# Redesigning a Three-Helix Binder for a Tetratricopeptide Repeat Protein

The target is a tetratricopeptide repeat protein from *Limnohabitans* sp., and the binder is a 68-residue minibinder.

Target sequence: MAQAESVISLAKAWALANRGEVAAATEMCDTLIRHQPLDADVRYLYAVLLLASGLTDKARETLRHVLYLDPQFAVAYAMLMDVEMCAHDADAALKACKQGLKALSTQPDNQPVPYFKATTFQEFRLHLQQQIDSLSQERHMHDR

Starting binder: QKRNLKLVILLLKQMIRRARNSGRRHFADATRFFIFFIRREIVNDDDVDEEDEEELEELAAEMEALAA

Predicted complex (target, then binder):
Amino acid sequence: MAQAESVISLAKAWALANRGEVAAATEMCDTLIRHQPLDADVRYLYAVLLLASGLTDKARETLRHVLYLDPQFAVAYAMLMDVEMCAHDADAALKACKQGLKALSTQPDNQPVPYFKATTFQEFRLHLQQQIDSLSQERHMHDR
Amino acid sequence: QKRNLKLVILLLKQMIRRARNSGRRHFADATRFFIFFIRREIVNDDDVDEEDEEELEELAAEMEALAA
């Protein structure tokens, strides 16, 4: 490989993204996806880059792929819920939160969440429940 | 060698704009969640770029003012 020092890698793609080189990071993610099509971590970075660029429809599709590949990808549930609200689909947003709570119920309360290692699964599940409550109130004028 | 935060700063700017424009509690809650947990990651990392850390703190303050 002629560009070993520029060899694509997820770590290098994150470094580009964190420096604000969004186009270069996105191109690297495209290449990584072609080489590692089942890697949920690559697709997650790609989704974050899309969200940072305001491309929420494509980010939504990508986040759904992340969760298909890894149903335990905690942060993707919260991001998916947010982008479903951007698409004005409160039912899909509520579904994402509920699916996340169910899928993450097997995680021990005090274990750290990947990508938010200062945050425990207990704290993250509490956040998802708060979003469920908020979304449920907005959808109902009254239950009677 | 300091770690930059441009990606998360761009993301938070998008989220704060949505929270402001929509007035929906959902977007405010989602944004405050991410800010809270991102700041906890950064507080333990002395290798973060100072300008980016200052910008993150400004975004956090902006979100708190919006929620007040």

Nobody has measured any of this binding: the structures and the verdicts below are all computed predictions.

## The binder's leading loop

Q: Round 1 starts in the loop ahead of helix 1, where the binder's Asn4 only grazes the target's Asn18 and Arg19. The replacement is Asn4Pro. True or false: it would cost the binder some of its predicted binding to the target.

A: True, and the predicted loss is large. The starting design remains the current lead. The model no longer settles on a placement it trusts, so there are no new contacts to read. Asn4 had little contact to lose, so the contacts don't explain a fall of this size.

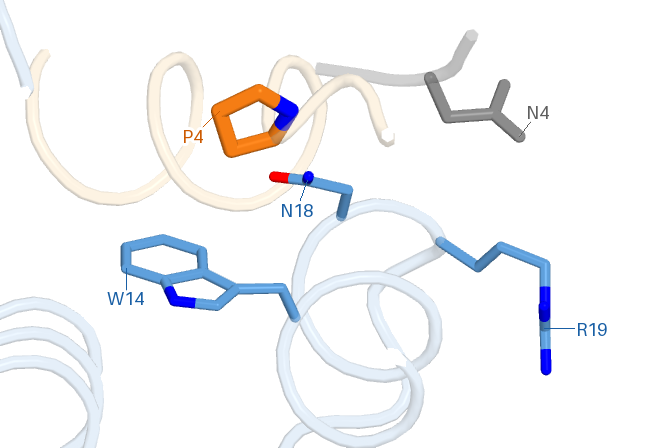
Asn4Pro on the binder, laid onto the earlier design's pose, near the target's Trp14, Asn18 and Arg19; old side chain gray, new one orange, target residues blue. Throughout, dashed lines are the polar contacts of just the one model drawn; the discussion ignores those that don't recur across predictions.

## Along helix 2

Q: Round 2 moves to the middle of helix 2, where the binder's Phe34 rests against the target's Phe116, one aromatic ring near another. If Phe34Arg were made, would predicted binding suffer?

A: Yes, it is expected to weaken, and the current lead stays as it was. Arg34 forms a salt bridge with the target's Asp82, but the contact with Phe116 is gone. The binder's Arg18 also gives up its own salt bridge with Asp82 and hydrogen-bonds to Thr56 instead. The likely reason is that an aromatic contact has been lost, while Asp82 has merely exchanged one arginine for another.

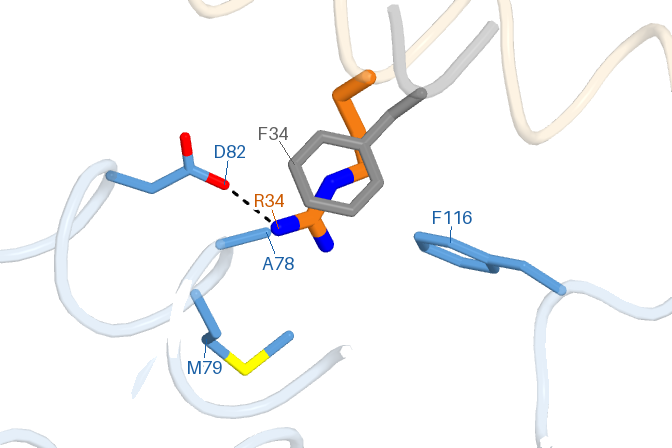
Phe34Arg on the binder, with the target's Ala78, Met79, Asp82 and Phe116.

Q: Round 3 stays on helix 2, at the binder's Ala30, whose small side chain makes only slight contact with the target's Asp82 and Gln131. Is Ala30Ser an upgrade?

A: Yes, a predicted upgrade. Ala30Ser is carried forward, and the design holding it becomes the current lead. Ser30 now hydrogen-bonds to Asp82. Alanine has no polar group to offer an acidic neighbor. Serine adds a hydroxyl for very little extra bulk, which probably accounts for the gain.

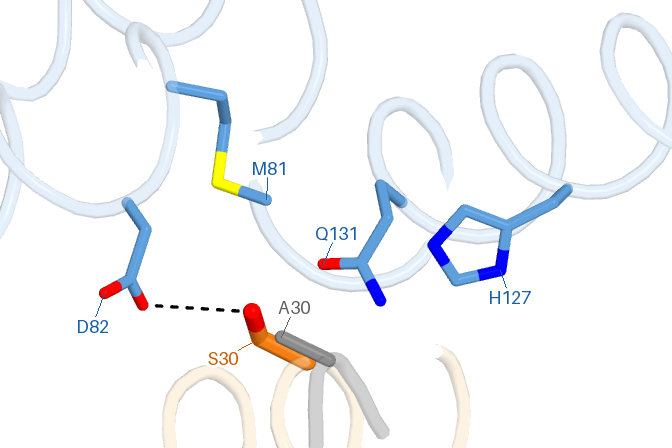
Ala30Ser on the binder, with the target's Met81, Asp82, His127 and Gln131.

Q: Round 4 turns to the start of helix 2. The binder's His26 sits against the target's Met85 and Leu135 and hydrogen-bonds to Glu138. True or false: His26Lys would cost the binder some of its predicted binding.

A: True, with a large predicted loss, so the current lead keeps His26. Lys26 has only faint contact with Met85 and Glu138. Other links go too: the binder's Arg24 loses its salt bridge with Glu138, and Leu7 loses a backbone-to-backbone hydrogen bond with Ala17. New contacts appear from Met15 to Asp82, Arg24 to His88 and Ser30 to Met81, evidently without making up the difference. Lysine keeps a polar end but has no aromatic ring, which may be why it holds this mixed greasy and polar spot less well.

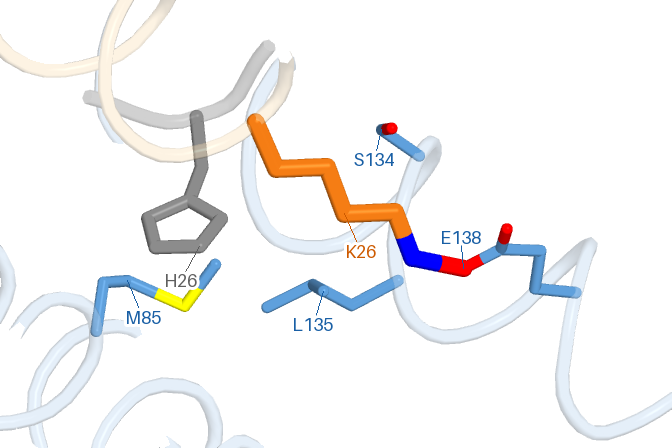
His26Lys on the binder, with the target's Met85, Ser134, Leu135 and Glu138.

Q: Round 5 tries a subtle change one position before Ser30. The binder's Asp29 hydrogen-bonds to the target's Ser134. If Asp29Glu were made, would predicted binding suffer?

A: Yes, it is predicted to drop, and Asp29 stays in the current lead. Glu29 makes only marginal contact with Gln131 and Ser134, and the hydrogen bond is gone. Met15 picks up a contact with Asp82, but that does not rescue the design. Both residues carry the same negative charge, so the longer side chain of glutamate is the likelier culprit.

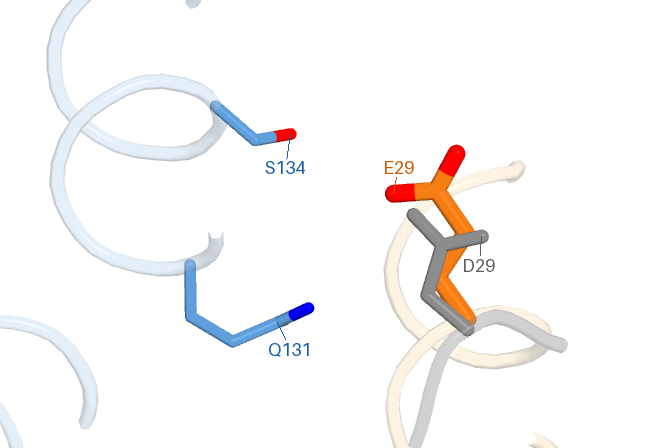
Asp29Glu on the binder, with the target's Gln131 and Ser134.

Q: Round 6 returns to the binder's Phe34, which in the current lead nestles against the target's Ala78, Met79 and Phe116. This time the aromatic character is kept and the size goes up. Is Phe34Trp an upgrade?

A: No, a downgrade, and a large one by prediction. The current lead keeps Phe34. No trustworthy placement emerges for the tryptophan version, so its contacts can't be compared. Tryptophan is bulkier than phenylalanine, and the space here may not accommodate it, though that remains a guess.

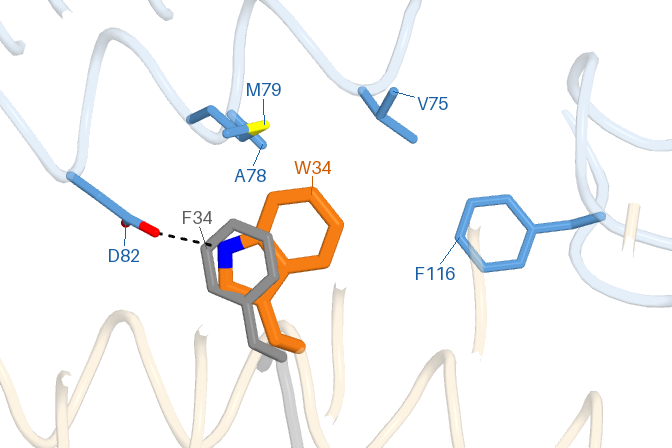
Phe34Trp on the binder, with the target's Val75, Ala78, Met79, Asp82 and Phe116.

## The start of helix 1 and the far side of helix 2

Q: Round 7 goes to the first turn of helix 1. The binder's Lys6 lies against the target's Asn18, Arg19 and Gly20, and its backbone hydrogen-bonds to the backbone of Asn18. True or false: Lys6Tyr would cost the binder some of its predicted binding.

A: True, and again the predicted loss is large. Lys6 stays in the current lead. The model offers no placement it is sure of, so the fate of the backbone hydrogen bond is unknown. Swapping a flexible, charged chain for a bulky ring may not suit this spot, but no contacts are available to test the idea.

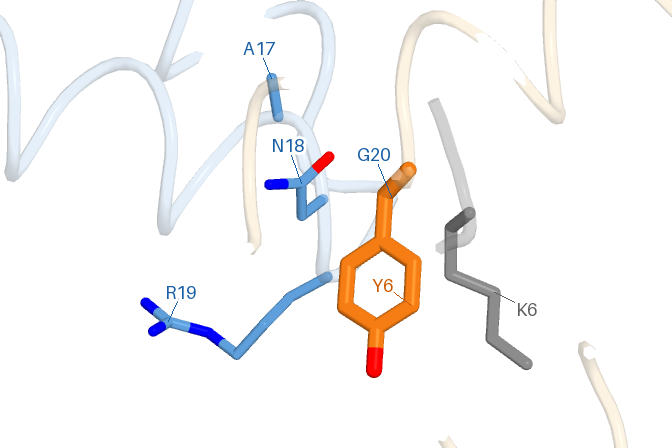
Lys6Tyr on the binder, laid onto the earlier design's pose, with the target's Ala17, Asn18, Arg19 and Gly20.

Q: Round 8 moves further along helix 2, where the binder's Phe37 packs against the target's Phe116, Thr119 and His127. The replacement gives up an aromatic ring for a small polar amide. If Phe37Asn were made, would predicted binding suffer?

A: No, it is predicted to improve. Phe37Asn is carried forward, and the current lead now holds both Ser30 and Asn37. Asn37 still touches Phe116, and it gains hydrogen bonds to the backbone of Ala118 and Thr119, plus one to Thr119's side chain. Elsewhere, His26 gains a hydrogen bond from its backbone to Gln131, Ser30 gains one to Gln131, and Phe33 reaches Thr119. There are costs as well: Leu7 loses its backbone hydrogen bond with Ala17 and its contact with Leu49, and Arg18 loses its salt bridge with Asp82. The amide probably helps by meeting polar groups in this target loop that a phenylalanine ring could not satisfy.

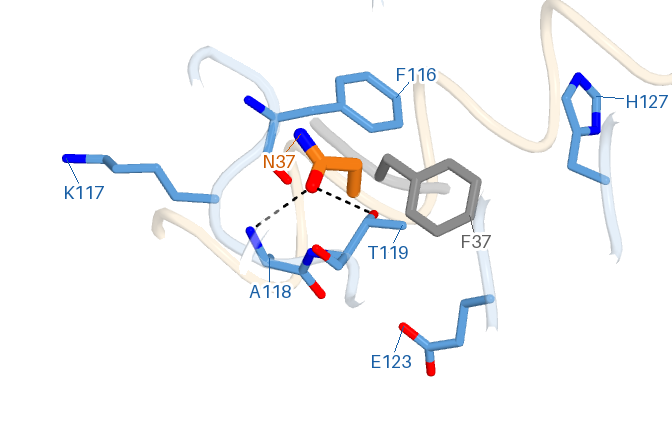
Phe37Asn on the binder, with the target's Phe116, Lys117, Ala118, Thr119, Glu123 and His127.

## Helix 3, then helix 2 again

Q: Round 9 leaves the interface for helix 3, where the binder's Glu64 has no steady contact with the target. Is Glu64Asp an upgrade?

A: No, more of a sidegrade: predicted binding is about the same, and the current lead is unchanged. Asp64 doesn't reach the target either. The binder's Glu41 loses its contact with Ala118, with no visible effect on the verdict. A like-for-like acid away from the target would be expected to matter little.

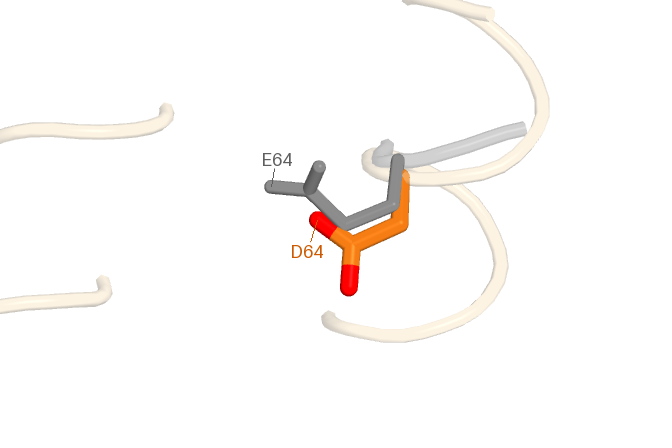
Glu64Asp on the binder, with no target residue close enough to be drawn.

Q: Round 10 repeats an earlier replacement in a changed setting. In the current lead, the binder's His26 rests on the target's Met85, and its backbone hydrogen-bonds to Gln131. True or false: His26Lys would cost the binder some of its predicted binding.

A: True, binding is predicted to fall, though not as steeply as in round 4. His26 stays in the current lead. Lys26 looks well connected this time: it keeps Met85, hydrogen-bonds to Ser134 and forms a salt bridge with Glu138. What disappears is the backbone hydrogen bond to Gln131, along with Ser30's hydrogen bond to the same residue and Glu41's contact with Ala118. Losing the two links to Gln131 may outweigh the new polar contacts.

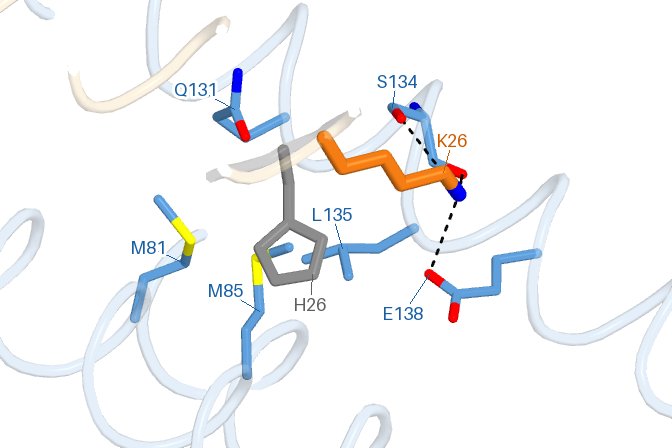
His26Lys on the binder, with the target's Met81, Met85, Gln131, Ser134, Leu135 and Glu138.

## The leading loop and helix 1

Q: Round 11 also revisits an earlier replacement. In the current lead, the binder's Asn4 packs against the target's Arg19. If Asn4Pro were made, would predicted binding suffer?

A: No, it is expected to hold about steady, and the current lead keeps Asn4. Pro4 touches both Asn18 and Arg19, so contact at this edge survives. Why the same replacement looked so damaging in round 1 is not clear from the contacts.

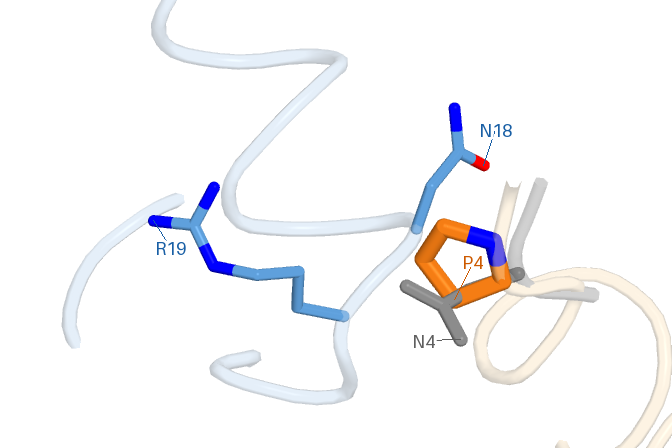
Asn4Pro on the binder, with the target's Asn18 and Arg19.

Q: Round 12 looks near the end of helix 1, where the binder's Ser22 has no steady contact with the target. Is Ser22His an upgrade?

A: No, a sidegrade by prediction, and the current lead stands. His22 just brushes the target's His88, while Glu41 loses its contact with Ala118. The larger side chain seems to add too little contact to matter.

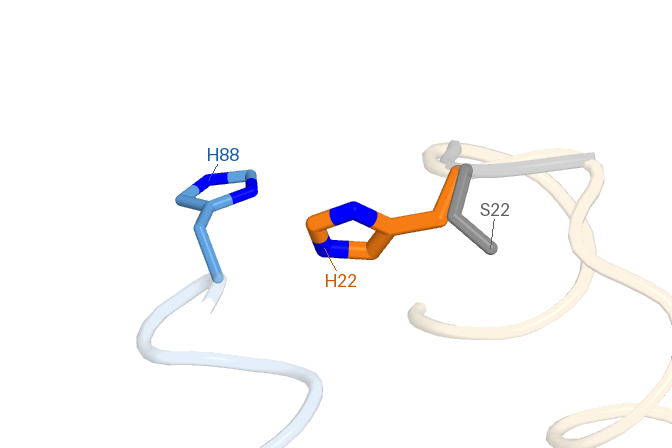
Ser22His on the binder, with the target's His88.

Q: Round 13 takes the binder's Arg18, in the middle of helix 1, which leans on the target's Cys86. True or false: Arg18Lys would cost the binder some of its predicted binding.

A: False; predicted binding is about the same, and the current lead keeps Arg18. Lys18 still touches Cys86 and adds a hydrogen bond to Thr56, while Glu41 again loses Ala118. The two side chains share a positive charge and considerable length, which probably explains the near tie.

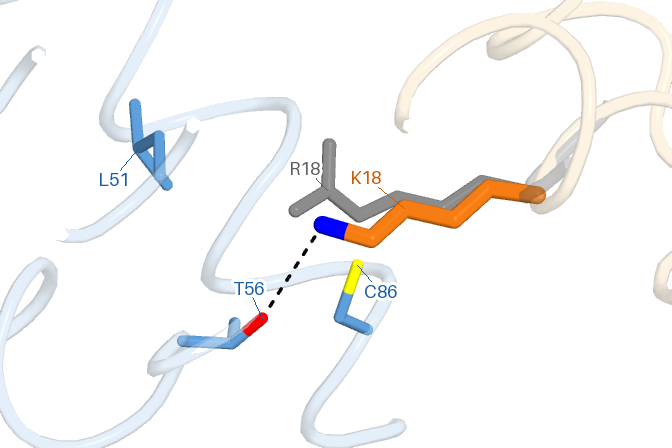
Arg18Lys on the binder, with the target's Leu51, Thr56 and Cys86.

Q: Round 14 goes to the very first residue, the binder's Gln1, which has no steady contact with the target. If Gln1Ser were made, would predicted binding suffer?

A: No, it is predicted to stay about level, and the current lead is unchanged. Ser1 makes no steady contact either, so one polar residue replaces another where the target is out of reach.

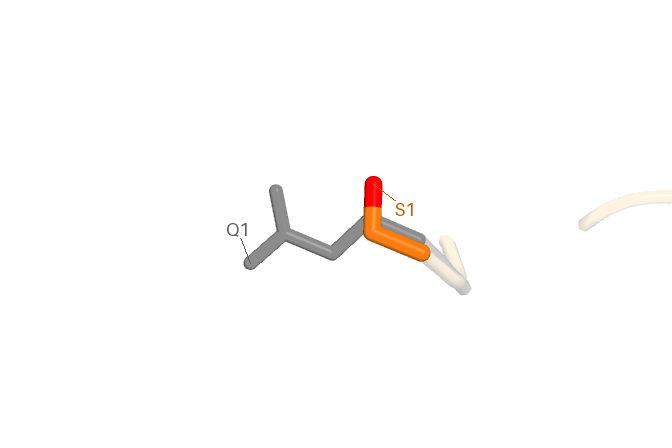
Gln1Ser on the binder, with no target residue close enough to be drawn.

## The loops at either end of helix 1

Q: Round 15 examines the loop joining helices 1 and 2. The binder's Arg24 packs on the target's Met85 and forms a salt bridge with Glu138. Is Arg24Lys an upgrade?

A: No, another sidegrade, with predicted binding about the same. Arg24 remains in the current lead. Lys24 keeps Met85 but loses the salt bridge, which suggests that this charge pair contributes little to the prediction here.

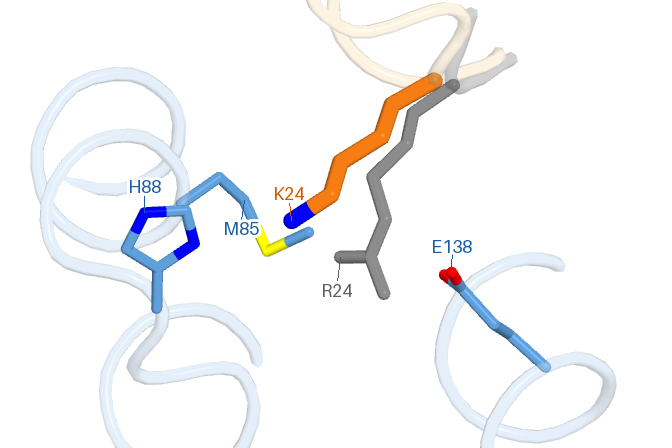
Arg24Lys on the binder, with the target's Met85, His88 and Glu138.

Q: Round 16 returns to the leading loop, where the binder's Leu5 has only a light touch on the target's Asn18. True or false: Leu5Tyr would cost the binder some of its predicted binding.

A: False; predicted binding is retained at about the same level, and the current lead stays put. Tyr5 touches Asn18 just as lightly, and Glu41 loses Ala118 once more. The added ring seems to find nothing new to hold.

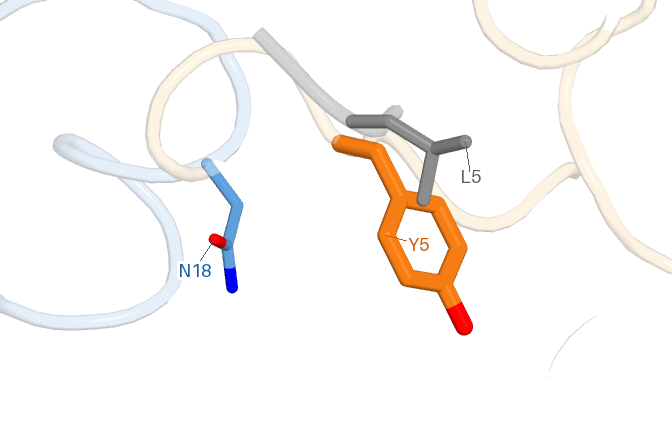
Leu5Tyr on the binder, with the target's Asn18.

## The finished interface

The best design overall is the one carrying Ala30Ser and Phe37Asn. It is predicted to bind far better than the starting design, and the model is confident in its interface.

Final binder: QKRNLKLVILLLKQMIRRARNSGRRHFADSTRFFIFNIRREIVNDDDVDEEDEEELEELAAEMEALAA

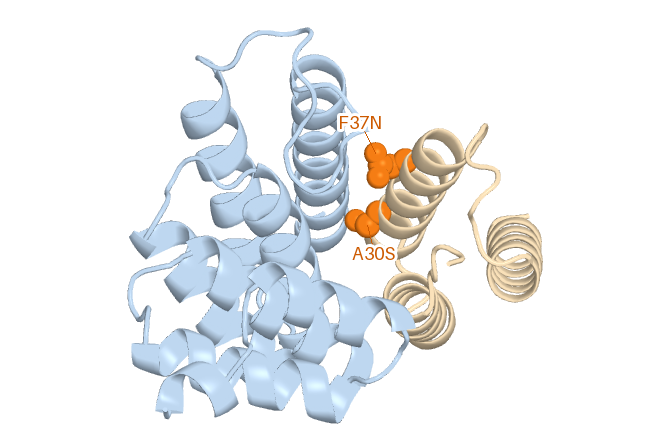
The whole final complex, target in pale blue and binder in pale orange, with the side chains that differ from the start shown as orange spheres.

## What this target wants from a binder

The predictions favor a helix 2 that matches each patch of the target with its own chemistry. Position 34 wants phenylalanine beside Phe116: arginine loses that contact, and the larger tryptophan does worse still. Position 30 wants something small with a hydroxyl, within reach of Asp82 and Gln131. Position 37 favors asparagine, which hydrogen-bonds to the loop at Ala118 and Thr119 while still touching Phe116. Aspartate suits position 29 better than the longer glutamate. Histidine suits position 26 better than lysine, which falls short in two different settings, even when it forms a salt bridge.

On helix 1, Lys6 is worth keeping, at least over tyrosine. Leu7, Leu11 and Gln14 line the target too, as do Phe27, Phe33 and Arg40 on helix 2, but none of these was varied, so their importance is only inferred from their contacts.

Positions 1, 5, 18, 22, 24 and 64 tolerate the single replacement tried at each. Position 4 is less certain, since proline there looks harmful in one setting and neutral in another.

The main things to avoid are extra bulk at position 34, a charge in place of its aromatic ring, and the assumption that a new salt bridge will repay the contacts it displaces.